Mutational analysis of a nanobody designed against a macro domain-containing protein

The nanobody covered a mostly helical surface of its target, a macro domain-containing protein, where aromatic and charged side chains lay beside a stretch of loop. All structures, and all judgments of whether a mutation strengthened, weakened or maintained binding, were computed rather than measured.

Target sequence: MQFPTPPTGTIFVFGSNLAGRHGKGAALTAVRRHGAIPGQGEGLQGQSYGIPTKDERIATLSLDRIEWHVIRFVEFAIDNPQLRFFVTRIGCGLAGYDDDEIAPFFKDAPENCMLPAGWRS

Starting nanobody: EVQLVESGGGLVQPGRSLTLSCAASGSDVSRYEMGWYRQAPGKQRELVAAILGGYTFYADSVKGRFTISRDNAKNSIYLQMNSLRPEDTALYYCARVPAGFPNLHYWGQGTQVTVSS

Residues were numbered sequentially along each chain, without an antibody scheme. In the starting model, nanobody E33 in CDR1 and A50, L52, Y55 and F57 in CDR2 surrounded target W68, while CDR3 lay against target loop residues E42 to L44. Each trial was made from and compared with the template, the best design up to that point.

Trial 1, G53R in CDR2, was favored by the calculation. Glycine had made no stable contact, whereas arginine formed salt bridges with target E75 and D79. Its long, cationic side chain probably suited these acids, which sat a helical turn apart. G53R entered the template.

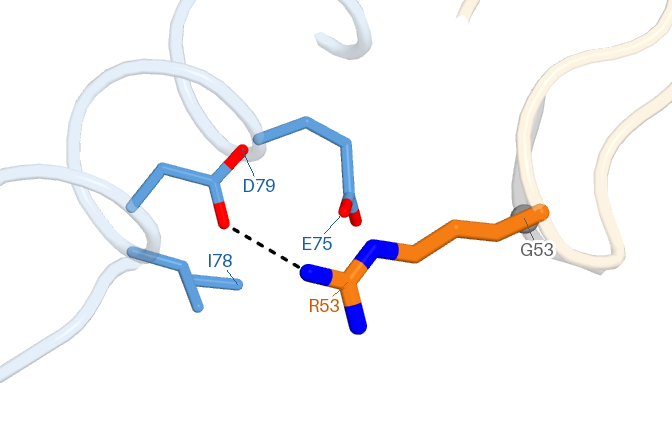
G53R near target E75, I78 and D79, with the old side chain in gray, the new one in orange and target residues in blue. The close-ups each come from a single predicted structure, whose polar contacts are dashed; a bond that most other predictions lack is treated as absent in the text.

In trial 2, Y55H in CDR2 was expected to enhance affinity. Histidine kept the tyrosine's contacts with target W68 and I71 but hydrogen-bonded to target E75 instead of D108, while nanobody R53 ceased to rest against E75. The smaller ring may have placed its polar atoms better along the helix. The mutation was retained.

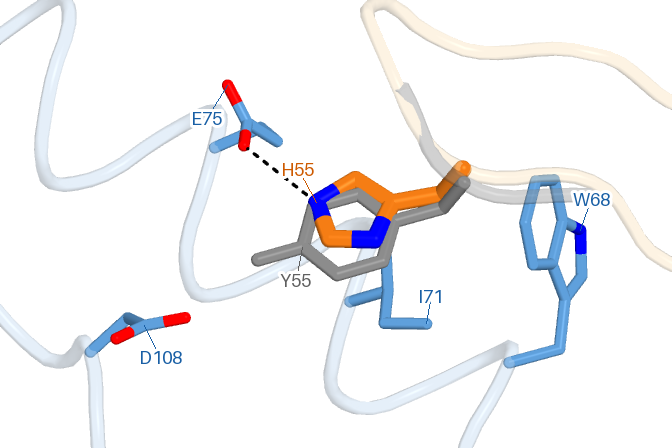
Y55H with target W68, I71, E75 and D108.

The calculation disfavored trial 3, P102A in CDR3. Proline had touched target E42, G43 and R72, but alanine reached only E42. Reduced contact or a more flexible loop could have been responsible, and the template kept proline.

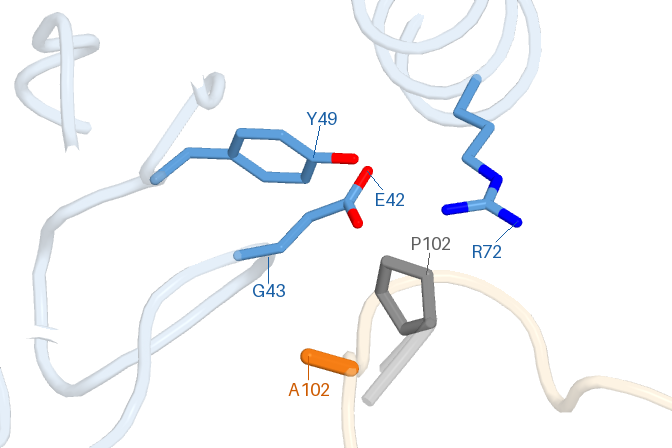
P102A with target E42, G43, Y49 and R72.

Trial 4 introduced A50W in CDR2 and was expected to hurt. Alanine had sat against target W68, and tryptophan also reached target R72, but the nanobody shifted. Despite new contacts elsewhere, nanobody E33 lost its packing against W68, and L52 against both W68 and R72. The indole apparently crowded its neighbors and was not kept.

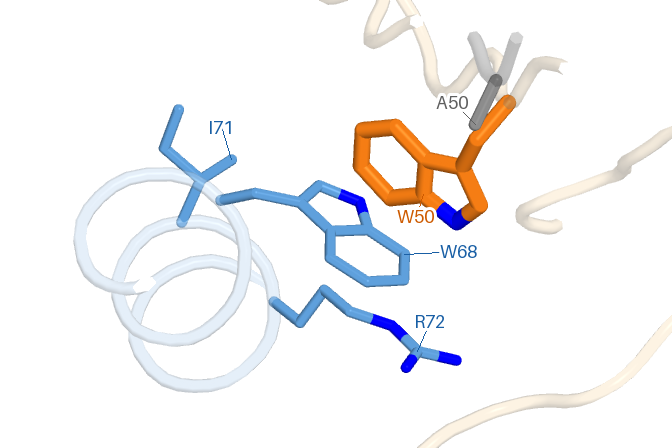
A50W with target W68, I71 and R72.

The CDR3 pair A99L/H105A, in trial 5, was expected to help. Alanine 99 had only grazed target F76, whereas leucine lay against both E75 and F76; meanwhile nanobody P102 drew away from target G43 and R72. Position 105 made no stable contact before or after. Added hydrophobic packing by leucine was a plausible cause, but neither mutation was tested alone. Both joined the template.

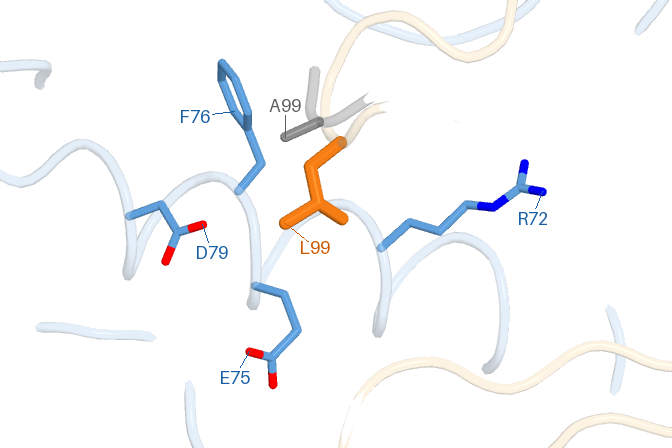
A99L with target R72, E75, F76 and D79.

In trial 6, A50Y was expected to reduce affinity. Tyrosine preserved the contact with target W68 and added a hydrogen bond to target R72, so the contacts did not explain the result. As with tryptophan, an aromatic ring may have been too bulky here. Alanine stayed.

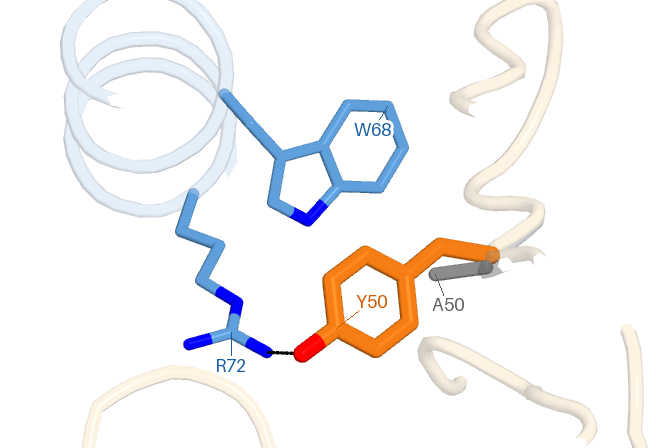
A50Y with target W68 and R72.

Trial 7, N103Y in CDR3, left predicted affinity about unchanged. Asparagine had brushed target Q40, while tyrosine leaned on it and hydrogen-bonded to the backbone of target L44. These additions brought no evident advantage, and the mutation was not adopted.

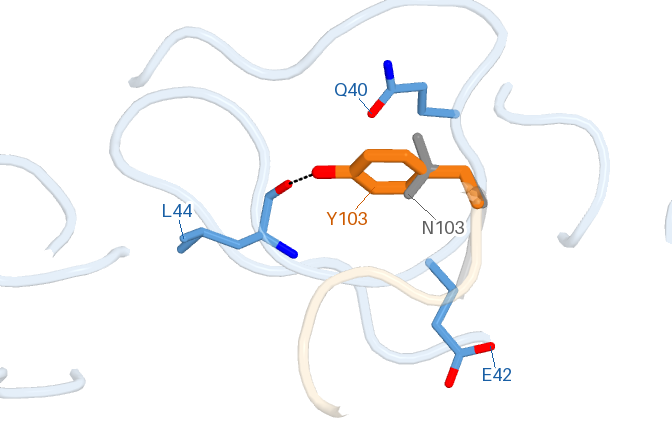
N103Y with target Q40, E42 and L44.

P102Y, in trial 8, was neutral in the calculation. Where proline now touched only target E42, tyrosine also reached G43 and R72 and hydrogen-bonded to target Y49. Loss of a hydrogen bond between nanobody E33 and target W68 may have offset these gains. The template was unchanged.

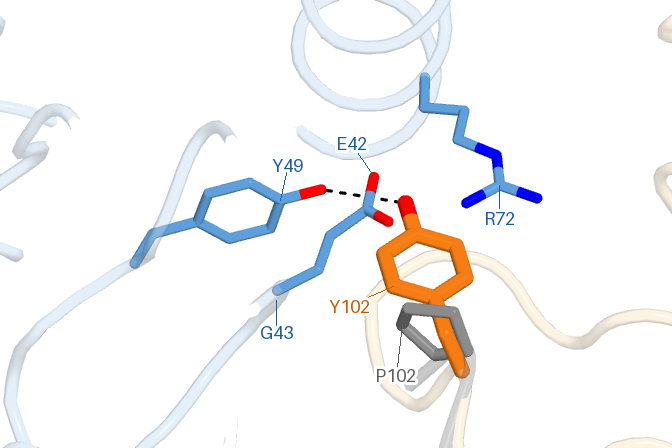
P102Y with target E42, G43, Y49 and R72.

Trial 9, E33D/L52V, was strongly disfavored by the calculation. Aspartate kept the salt bridge to target R72 but lost glutamate's hydrogen bond and packing with target W68. Valine still touched target W68 and E75, but no longer R72. Both shorter side chains seemed to lack reach, although their effects could not be separated, and both were discarded.

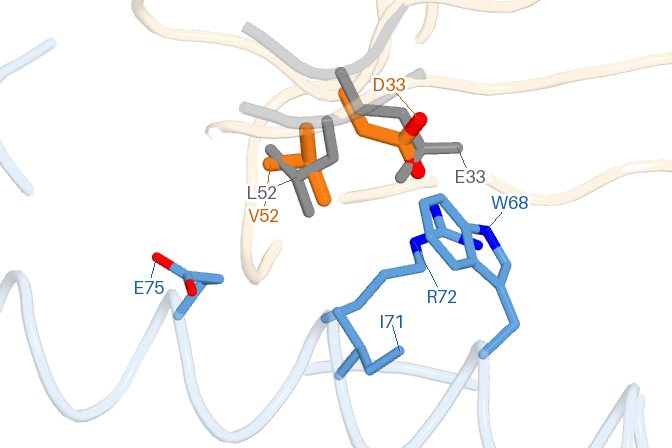
E33D/L52V with target W68, I71, R72 and E75.

In trial 10, G100F in CDR3 was expected to reduce affinity greatly. Phenylalanine met target F76, but the main-chain hydrogen bond between glycine and target L44 disappeared, as did the contact of nanobody F101 with L44. Making room for a side chain probably disturbed the loop, and glycine was retained.

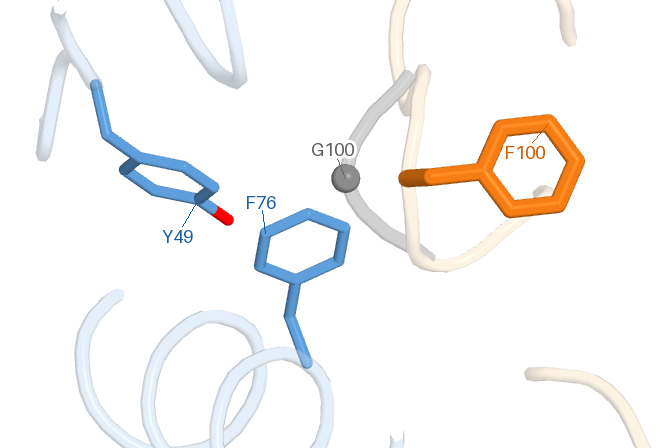
G100F with target Y49 and F76.

The calculation strongly disfavored E33K in trial 11. Glutamate had engaged target W68 and paired with target R72. With lysine, the nanobody could not be placed reliably, leaving its contacts unknown. Exchanging a salt bridge for like-charge repulsion was a likely cause, and the mutation was dropped.

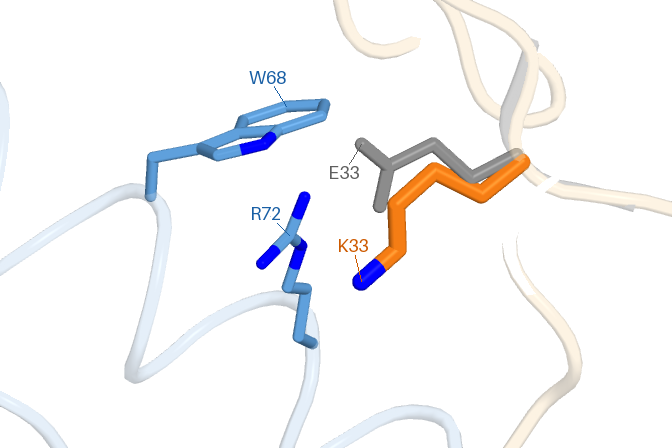
E33K, laid onto the template's pose, with target W68 and R72.

Trial 12, V97T/F101Y in CDR3, was expected neither to help nor to hurt. Threonine, like valine, only skimmed target R72. Tyrosine kept phenylalanine's contact with target L44 and extended to target F3 and P4, hydrogen-bonding to the P4 backbone. The wider footprint gave no predicted benefit, and neither mutation was carried forward.

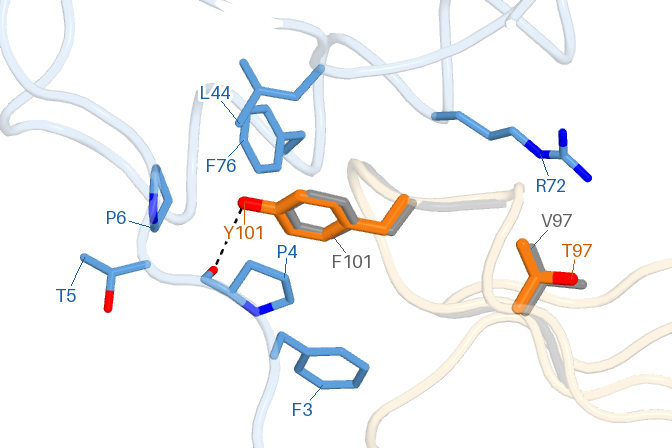
V97T/F101Y with target F3, P4, L44 and R72.

F101Y alone, in trial 13, was expected to leave affinity much the same. Tyrosine touched only target L44, as phenylalanine had, suggesting that the ring did the work and the hydroxyl was dispensable. The template kept phenylalanine.

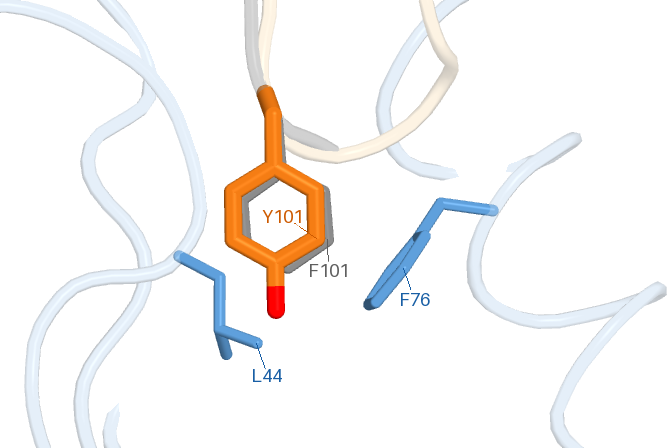
F101Y with target L44 and F76.

In trial 14, R53F/G100D was expected to hurt considerably. Phenylalanine rested on target E75 but gave up arginine's salt bridges to E75 and D79. Aspartate preserved the backbone hydrogen bond to target L44 and pressed against target F76. The lost ion pairs, a carboxylate beside a hydrophobic ring, or both could have been responsible. Neither mutation was kept.

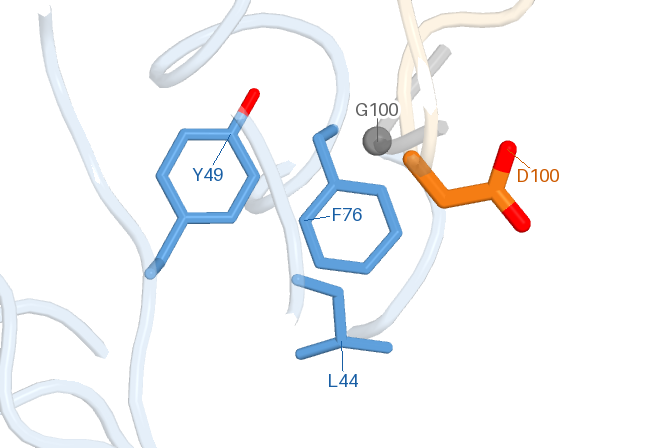
G100D with target L44, Y49 and F76.

The calculation was indifferent to trial 15, A50L/F57Y in CDR2. Leucine touched target W68 as alanine had, and tyrosine added target D64 to phenylalanine's contacts with R65 and W68. Position 50 thus appeared to accept a larger aliphatic side chain, at least in this pairing. The template stood.

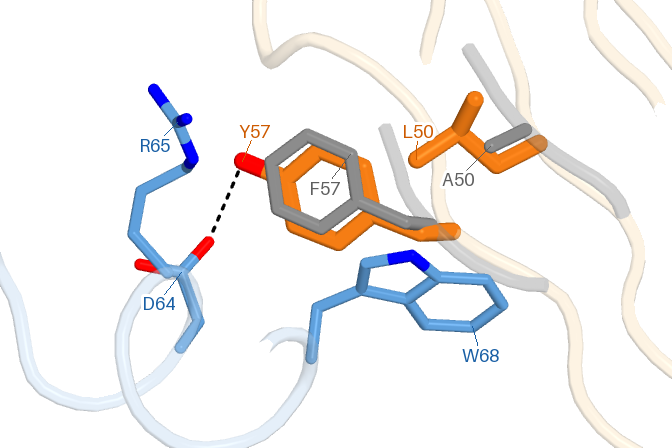
A50L/F57Y with target D64, R65 and W68.

Trial 16, E33F, was expected to reduce affinity sharply. Phenylalanine lay against target W68 and R72 but could form neither glutamate's hydrogen bond nor its salt bridge, and nanobody L52 lost contact with W68. Packing apparently could not replace these polar interactions, and glutamate remained.

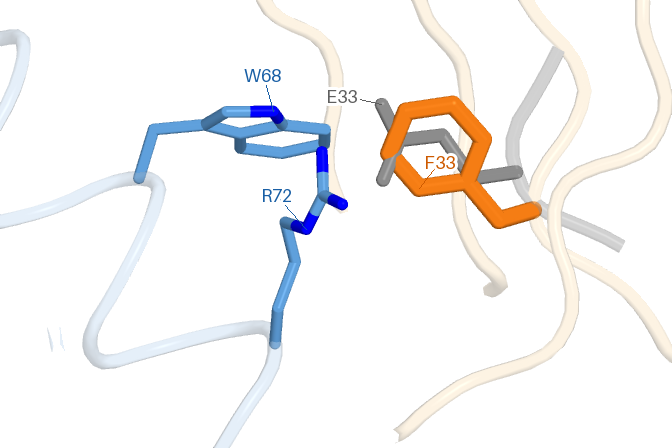
E33F with target W68 and R72.

In trial 17, G100Y was disfavored by the calculation. Tyrosine touched target F76 and hydrogen-bonded to target N80, but target L44 lost both its backbone bond to position 100 and its contact with nanobody F101. The new interactions seemed unable to make up for loosening the loop, and the mutation was set aside.

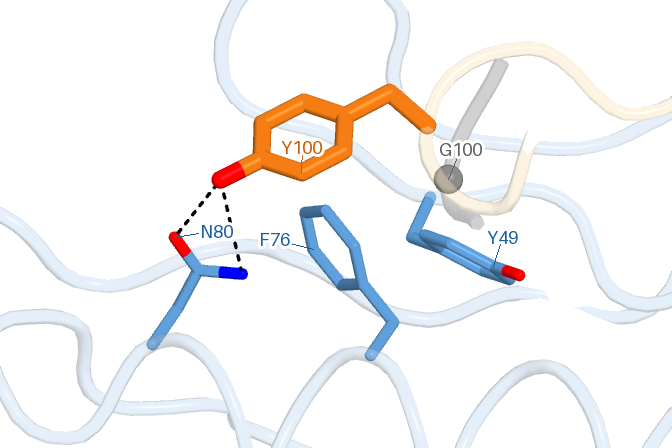
G100Y with target Y49, F76 and N80.

The best design overall was the template established in trial 5, carrying G53R/Y55H/A99L/H105A. The calculation strongly favored it over the starting nanobody, and its interface was predicted with confidence.

Final nanobody: EVQLVESGGGLVQPGRSLTLSCAASGSDVSRYEMGWYRQAPGKQRELVAAILRGHTFYADSVKGRFTISRDNAKNSIYLQMNSLRPEDTALYYCARVPLGFPNLAYWGQGTQVTVSS

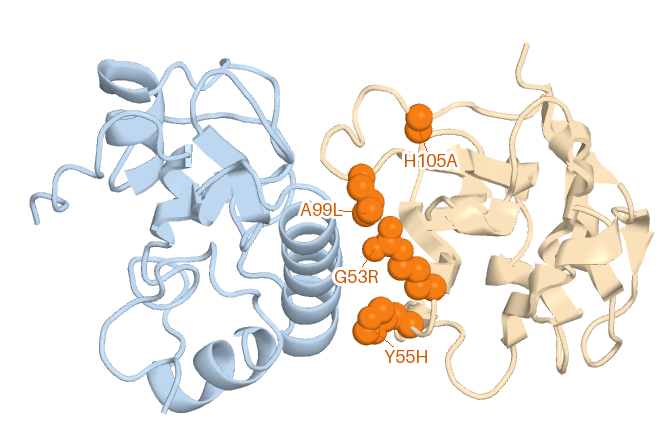
The final complex, with the target in pale blue, the nanobody in pale orange and the side chains of G53R/Y55H/A99L/H105A as orange spheres.

Taken together, the predictions favored a binder centered on target W68 and R72. Glutamate at nanobody position 33 had the charge and length to engage both, supported by leucine at 52, a nonaromatic residue such as alanine at 50 and an aromatic ring at 57. Farther along the helix, they favored arginine at nanobody position 53 for target E75 and D79, histidine at 55 for a hydrogen bond to E75 and, in combination with H105A, leucine at 99 against target F76. At the target's loop, the preferred arrangement had glycine at nanobody position 100, bonded through its backbone to L44, with phenylalanine or tyrosine at 101 and proline or tyrosine at 102.

The predictions argued against a cationic or aromatic residue at nanobody position 33, shortening 33 and 52 together, aromatic rings at 50 or 100, alanine at 102 and the R53F/G100D pair. Extra contacts from tyrosines at 101 to 103 were tolerated but were not expected to enhance affinity.